# Nanobody substitutions against a bacterial ubiquitin-like domain-containing protein

Target, a bacterial ubiquitin-like domain-containing protein: MSAAARPFVTQLRARPGIVAVAGGSAARVTVRVELPDQWDTIACEVASDATVLALKQAALAAFGLGGAHAEDYLFKVHGTEVLAEQGSIAESGARDGTTFLLMYRRRRPVR

Starting nanobody, numbered sequentially along the chain: EVQLQASGGGLVQAGGSLRLSCAASGRTSSIYDAAWFRQAPGKEREFVTAINYVYGFESYTDSVKGRFTISRDNAKNTVYLEMNSLKPEDTAVYYCATVLSSRGRPYYEEDSYDYWGQGTQVTVSS

This is the structural model for those sequences.
């Protein structure tokens, strides 16, 4: 069986690549941003001193949601919403391999 | 409407460099994303790199990261792909693509782009 031990599975696709987020000057970390509503995930490389908001905006644009208002979505890390989005990636507790959940913010019903 | 003209391909030895250009005409002031895709003989077209015009993020497929650089010159309405350290597996027709608004699809999908250039052949000899 010379060259014939090839699998019958589908060919590998090129991976989409890491999204390099602009901003900041500190060492960069790689995080994941998961969009549960679309069952999709991207990897982002971002400076640890960049803002959480910058990451959120880049991720929204990368998912094709660049027309959405950033305030209509929230980030969660370690199960907790990041409230101070003007704070840095490092201050959010994120490090290499951290996953941010990008979730649509539910508004309370009007009575 | 946007029209795209890709150019700059050619034959190059492994380890060499090429610079591809994608000249845009028409409604170019509204470009939201630009990307390069490539198609090797007998393969599906695959994502290579993209640049977002709004937030400035860039993305590169793993096999080209560190060797390829996407850039733009807004005065010339042109997107570039600088290719260094070329390998025989980079041999393909390279297509540039753009879209004028966010479409609800990620930057790495072909269906995110409305306007496509005709492609330019890159051939890397061993």
């Amino acid at each position: 069986m010379s060259a014939a031990a090839r699998p019958f599975v589908t060919q590998l696709r090129a991976r989409p690549g890491i999204v390099a987020v602009a901003g900041g000057s500190a060492a960069r970390v790689t995080v994941r941003v998961e969009l549960p509503d679309q069952w999709d995930t991207i990897a982002c490389e971002v400076a640890s001193d960049a803002t959480v908001l910058a990451l959120k905006q880049a991720a929204l644009a990368a998912f094709g949601l660049g027309g959405a208002h950033a305030e209509d979505y929230l980030f969660k890390v370690h199960g907790t919403e990041v409230l101070a989005e003007q704070g840095s990636i490092a201050e959010s507790g994120a490090r290499d391999g951290t996953t941010f959940l990008l979730m649509y913010r539910r508004r309370r019903p009007v009575r | 409407e946007v029209q795209l003209q890709a150019s700059g391909g050619g034959l190059v030895q492994a380890g060499g460099s090429l610079r591809l250009s994608c000249a845009a005409s028409g409604r170019t002031s509204s470009i939201y994303d630009a990307a390069w895709f490539r198609q090797a003989p007998g393969k599906e077209r695959e994502f290579v790199t993209a640049i977002n015009y709004v937030y400035g993020f860039e993305s590169y497929t793993d096999s080209v990261k560190g060797r390829f650089t996407i850039s733009r010159d807004n005065a010339k309405n042109t997107v570039y792909l600088e290719m260094n350290s070329l390998k025989p597996e980079d041999t393909a027709v390279y297509y540039c693509a753009t879209v004028l608004s966010s479409r609800g699809r990620p930057y790495y999908e072909e269906d995110s782009y409305d306007y496509w250039g005709q492609g330019t052949q890159v051939t890397v000899s061993s």

Nothing here has been measured; all structures and effects on binding are computed predictions.

Candidate 1: Phe57Trp + Arg103Gln. The binder's Phe57, in CDR2, rests against target Val19, Ala58, Ala61 and Ala62, while Arg103, in CDR3, grazes target Gly64. Predicted binding is much weaker than for the starting design, which is retained. No reliable pose emerges. Tryptophan may be too bulky for this patch of small hydrophobic residues, though Gln103 could contribute.

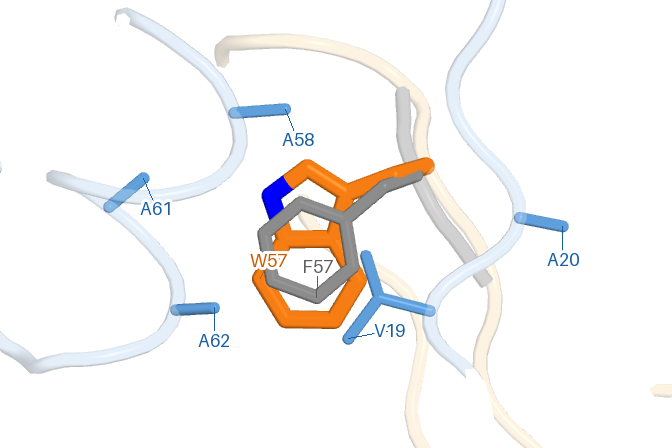
Phe57Trp laid onto the earlier pose, with the old side chain gray, the new one orange and target Val19, Ala58, Ala61 and Ala62 blue. Throughout, dashed lines are the polar contacts of just the one model drawn; the text goes by what most predictions agree on, which may be fewer bonds.

Candidate 2: Arg105Ser + Tyr107Phe. In CDR3, Arg105 brushes target residues 62–64. Tyr107 lies against target Val19 and Ala62 and hydrogen-bonds to the backbone of Pro16, Gly17 and Ala62. No effect on affinity is expected, and neither substitution is kept. Phe107 loses the bonds to Pro16 and Gly17 but preserves the rest, while binder Ser59 and Tyr60 gain bonds to Gly17. The hydroxyl seems dispensable, perhaps because of this compensation.

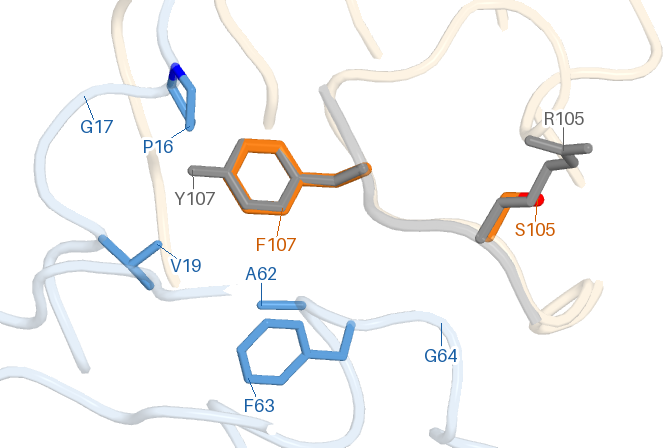
Tyr107Phe + Arg105Ser beside target Pro16, Gly17, Val19 and Ala62 to Gly64.

Candidate 3: Asn52Gln + Tyr108Gly. Asn52, in CDR2, only skims target Ala61, whereas Tyr108, in CDR3, covers target Pro16 and hydrogen-bonds to Asp40. The pair sharply decreases predicted affinity and is dropped. The complex cannot be modelled with confidence. Glycine offers neither ring nor hydroxyl, making it the likelier cause.

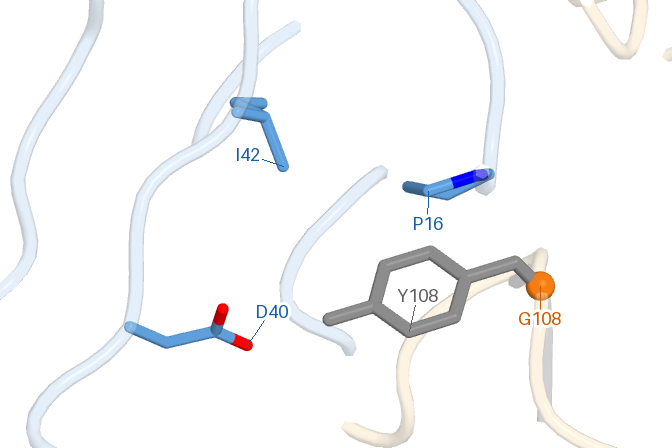
Tyr108Gly laid onto the earlier pose near target Pro16 and Asp40.

Candidate 4: Phe57Leu + Ser102Ile. Phe57 occupies the valine and alanine patch, and Ser102, in CDR3, hydrogen-bonds to the backbone of the target's Gly64–Gly66 loop. Relative to the best design so far, the pair greatly weakens the modelled association and is discarded. The pose is uncertain. Leucine lacks a flat ring and isoleucine lacks a hydroxyl; either loss could matter.

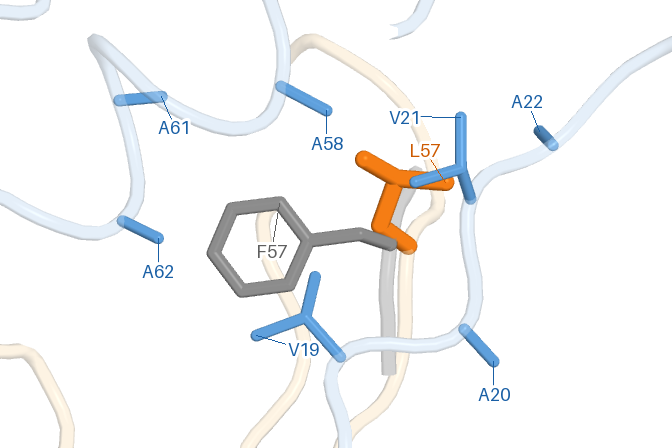
Phe57Leu laid onto the earlier pose among target Val19, Ala58, Ala61 and Ala62.

Candidate 5: Glu110Pro + Ser112Ala. Neither CDR3 residue touches the target consistently. Predicted binding improves, and both substitutions are carried forward. The new residues make no lasting contact either, so the interface does not explain the gain. Proline may stiffen the loop in a useful shape.

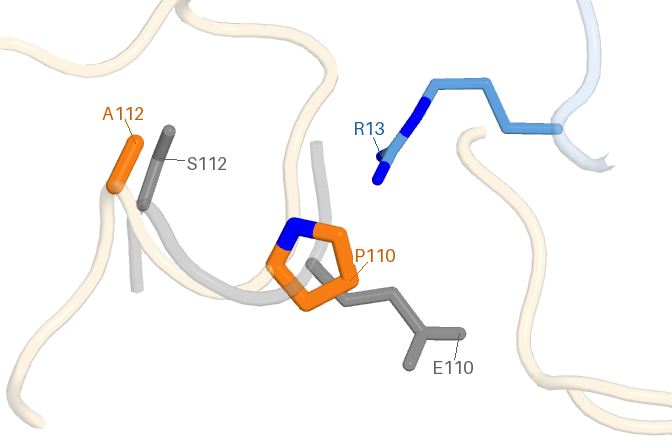
Glu110Pro + Ser112Ala with target Arg13.

Candidate 6: Phe57Met + Glu58Leu. Phe57 sits on its hydrophobic patch, and its neighbour Glu58 pairs backbone to backbone with target Ala20. Interaction with the target is predicted to be strongly disfavoured, so both are left behind. Met57 and Leu58 retain those contacts. Some new ones form elsewhere, but binder Ser59 loses its bond to target Ile18, and Tyr108 leaves Pro16. Flexible methionine may seat the binder less well than a ring, although Leu58 could share the cost.

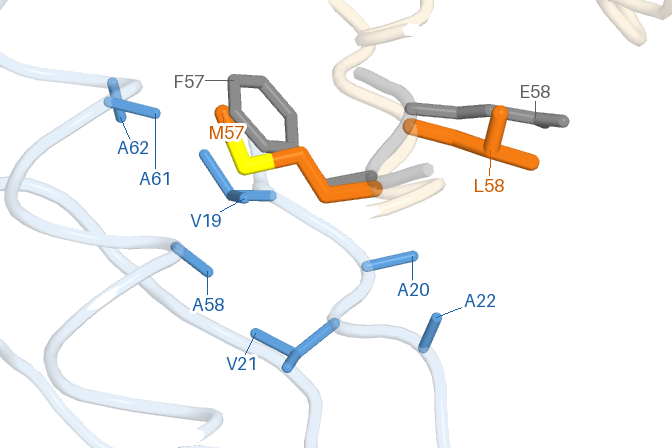
Phe57Met + Glu58Leu beside target Val19, Ala20, Ala58, Ala61 and Ala62.

Candidate 7: Tyr55Gly + Arg105His. Tyr55, in CDR2, leans on Gln57 and Ala61 of the target helix; Arg105 grazes target Phe63 and Gly64. Computed binding is far weaker than for the best design so far, which stands. No dependable pose is found. Since position 105 accepted serine in candidate 2, removal of the Tyr55 ring is the more plausible cause.

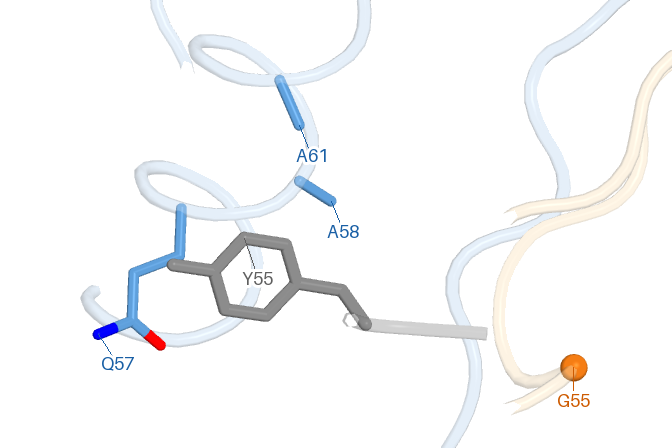
Tyr55Gly laid onto the earlier pose by target Gln57, Ala58 and Ala61.

Candidate 8: Phe57Ser + Pro110Thr. Phe57 covers target Val19 and the helix alanines, while Pro110 has no regular partner. The expected effect on affinity is highly detrimental, and the pair is dropped. The binder finds no convincing placement. Small, polar serine probably leaves the patch uncovered, and losing proline may add to the damage.

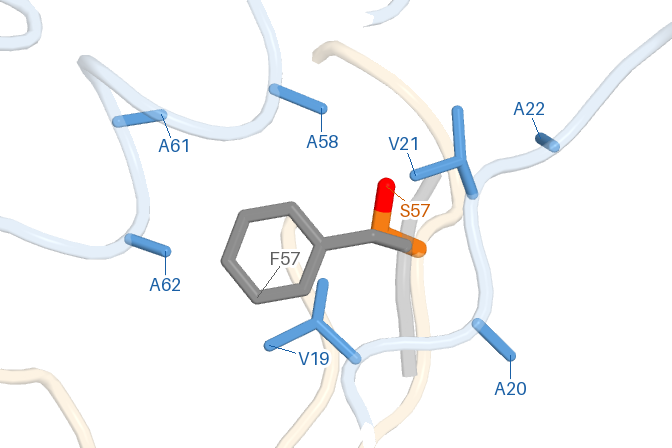
Phe57Ser laid onto the earlier pose near target Val19, Ala58, Ala61 and Ala62.

Candidate 9: Tyr32Arg + Gly104Ser. Tyr32, in CDR1, lightly touches target Ala61 and Gly66. Gly104, in CDR3, forms a backbone hydrogen bond with target Gly64. The change decreases predicted affinity and is not kept. Ser104 preserves that bond, but Arg32 makes no stable contact and binder Ser102 lets go of Gly66. A charge may suit this nonpolar spot poorly, or a side chain at 104 may distort CDR3.

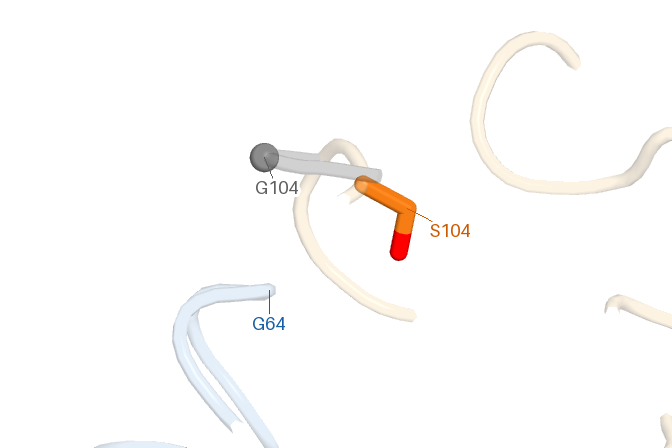
Gly104Ser beside target Gly64.

Candidate 10: Gly56Asn + Pro110Glu. Gly56, in CDR2, brushes target Ala22, and Pro110 has no consistent contact. The pair weakens the modelled association and is set aside. Asn56 only skims Ala20 and Ala22, and Glu110 finds no partner, so the contacts explain little. Both substitutions could alter loop shape, and the second undoes part of candidate 5.

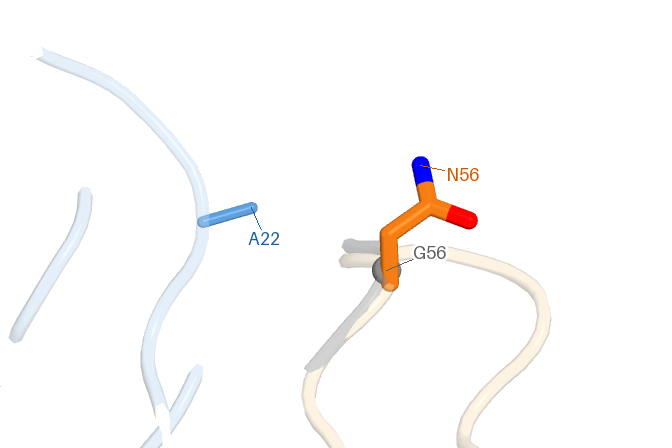
Gly56Asn beside target Ala22.

Candidate 11: Tyr32Phe + Tyr53Phe. Tyr32 grazes target Ala61 and Gly66; Tyr53, in CDR2, makes no lasting contact. Predicted binding improves, and this becomes the best design so far. Phe32 now settles against both residues, binder Gly56 gains a backbone bond to target Ala22, and Ser102 packs against Leu65. Losing the hydroxyl probably lets ring 32 sit closer to a nonpolar surface. Phe53 still has no steady partner, but an indirect contribution is possible.

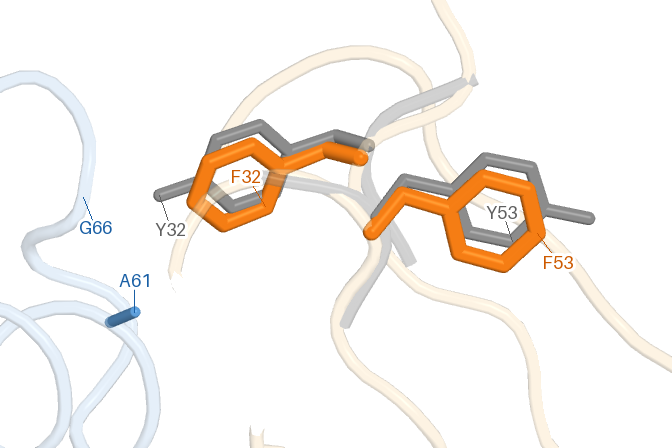
Tyr32Phe + Tyr53Phe with target Ala61 and Gly66.

Candidate 12: Phe32Tyr + Ser102Asp. Phe32 rests on target Ala61 and Gly66, while Ser102 nestles along Gly64–Gly66 and hydrogen-bonds to the Gly66 backbone. Interaction is expected to be strongly disfavoured, and neither is adopted. Tyr32 returns to a glancing contact. Asp102 keeps the Gly66 bond but leaves Leu65, and the backbone bonds of binder Gly56 and Gly104 disappear. The hydroxyl and the charge may both hinder a close fit.

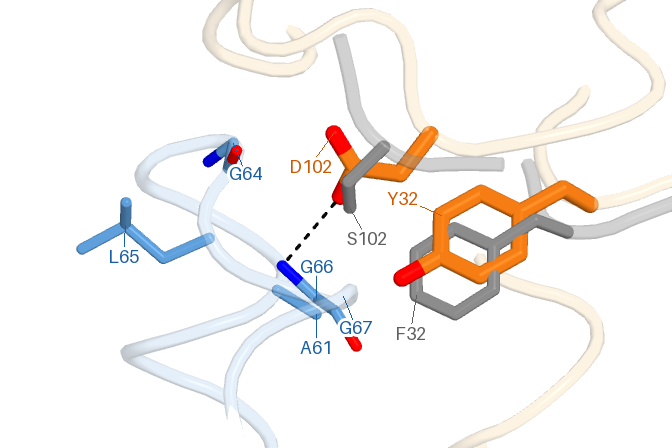
Ser102Asp + Phe32Tyr by target Ala61 and Gly64 to Gly67.

Candidate 13: Ser102Asp + Arg103Lys. Ser102 holds the target's glycine-rich loop, and Arg103 just reaches Gly64. Predicted binding is much weaker than for the best design so far, which is retained. Asp102 bonds to the Leu65 and Gly66 backbone, but Lys103 has no steady contact and the pose shifts. Binder Phe32 loses its packing and Gly56 its bond to Ala22, suggesting that the local bonds come at the expense of the wider fit.

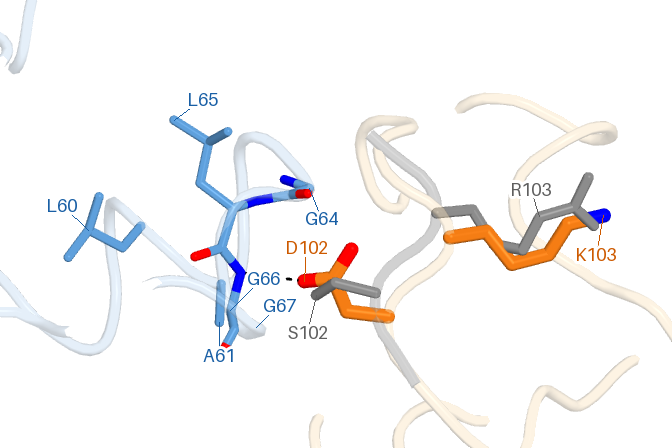
Ser102Asp + Arg103Lys beside target Ala61 and Gly64 to Gly67.

Candidate 14: Ser59Asp + Tyr108Phe. Ser59, in CDR2, hydrogen-bonds to the target's Ile18 backbone and touches Val19. Tyr108 engages target Pro16 and Asp40. The computed effect on affinity is severely detrimental, so the pair is dropped. No trustworthy pose remains. Both substitutions remove a hydrogen-bond donor, and either could be responsible.

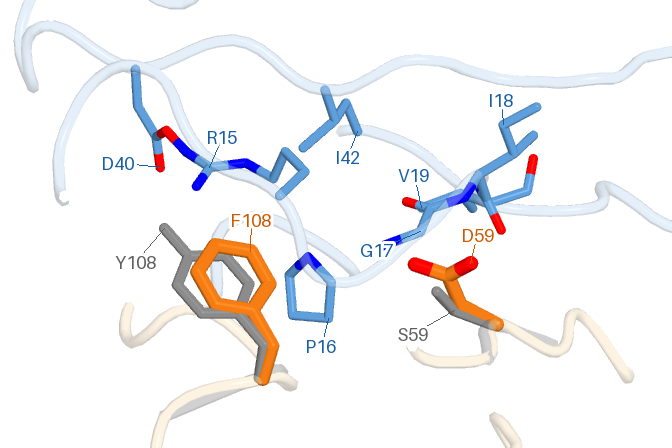
Tyr108Phe + Ser59Asp laid onto the earlier pose near target Pro16, Ile18, Val19 and Asp40.

Candidate 15: Tyr55Leu + Gly104Asn. Tyr55 lies against target Gln57 and Ala61, and Gly104 bonds to Gly64. The change decreases modelled affinity and is not carried forward. Leu55 touches Gln57 and Ala58 instead, while Asn104 keeps the backbone bond. Binder Phe32 loses Gly66, and Gly56 loses its bond to Ala22. Leucine may cover the helix less well, though candidate 9 also hints that position 104 prefers glycine.

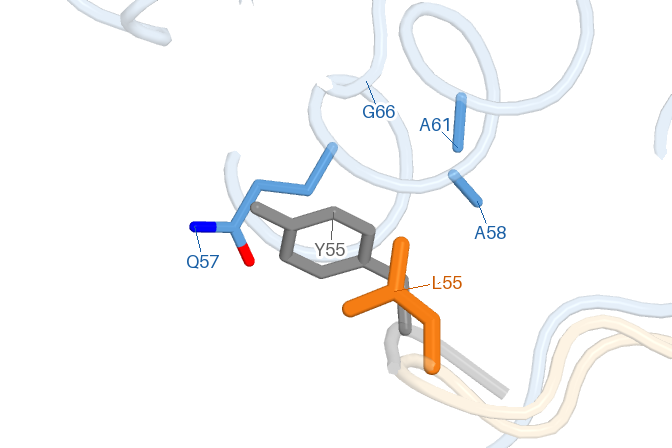
Tyr55Leu beside target Gln57, Ala58, Ala61 and Gly66.

Candidate 16: Val54Lys + Ser102Asp. Val54, in CDR2, has no regular contact, while Ser102 fits along target Gly64–Gly66. The pair weakens the predicted association and is discarded. Lys54 gains no partner. Asp102 bonds to the Gly66 and Gly67 backbone, but binder Phe32 comes away from Ala61 and Gly66. Ring 32 packs poorly in every Asp102 variant, suggesting that aspartate disturbs this corner.

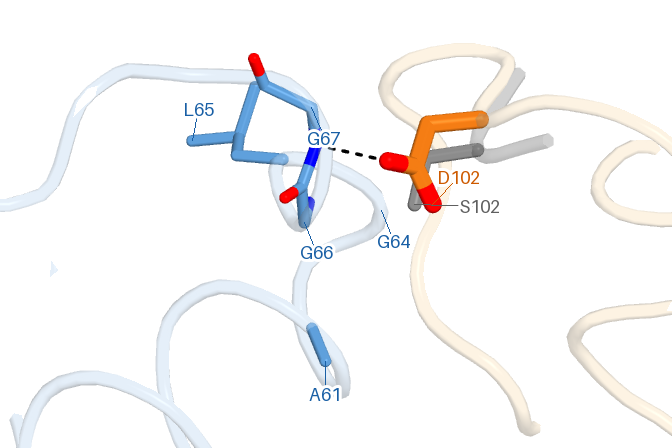
Ser102Asp by target Ala61 and Gly64 to Gly67.

The best design overall is candidate 11, which carries Tyr32Phe + Tyr53Phe + Glu110Pro + Ser112Ala. It has a confidently modelled interface and is predicted to bind far better than the starting nanobody.

Final sequence: EVQLQASGGGLVQAGGSLRLSCAASGRTSSIFDAAWFRQAPGKEREFVTAINFVYGFESYTDSVKGRFTISRDNAKNTVYLEMNSLKPEDTAVYYCATVLSSRGRPYYEPDAYDYWGQGTQVTVSS

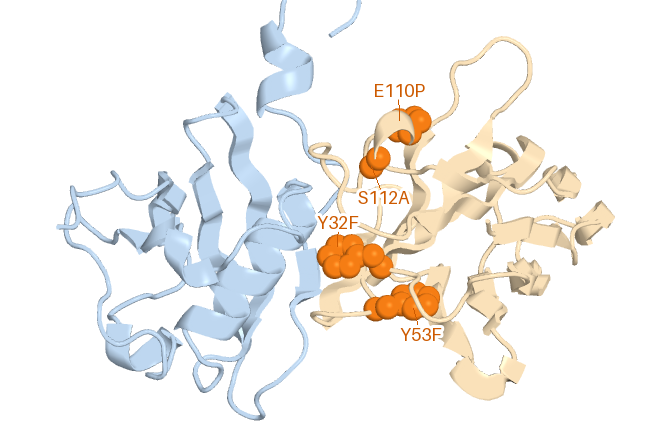
The final complex, with the target pale blue, the binder pale orange and side chains that differ from the start as orange spheres.

Against this target, the predictions favour aromatic rings on the exposed hydrophobic surface: binder Phe57 over target Val19 and the helix alanines, Tyr55 on Gln57 and Ala61, Phe32 on Ala61 and Gly66, and tyrosine or phenylalanine at 107 over Val19 and Ala62. Binder Tyr108 supplies both a ring for target Pro16 and a hydroxyl for Asp40.

Along the target's exposed backbone, they favour small residues: binder Gly56 at Ala22, Ser59 at Ile18, and Ser102 and Gly104 at the Gly64–Gly66 loop. The backbone of binder residue 58 pairs with target Ala20. Pro110 with Ala112 appears to help indirectly.

The changes to avoid are replacing Phe57, removing the rings at 55 or 108, introducing charge at 32, 59 or 102, and enlarging the two glycines. Because every substitution was tried as part of a pair, these individual preferences remain inferences.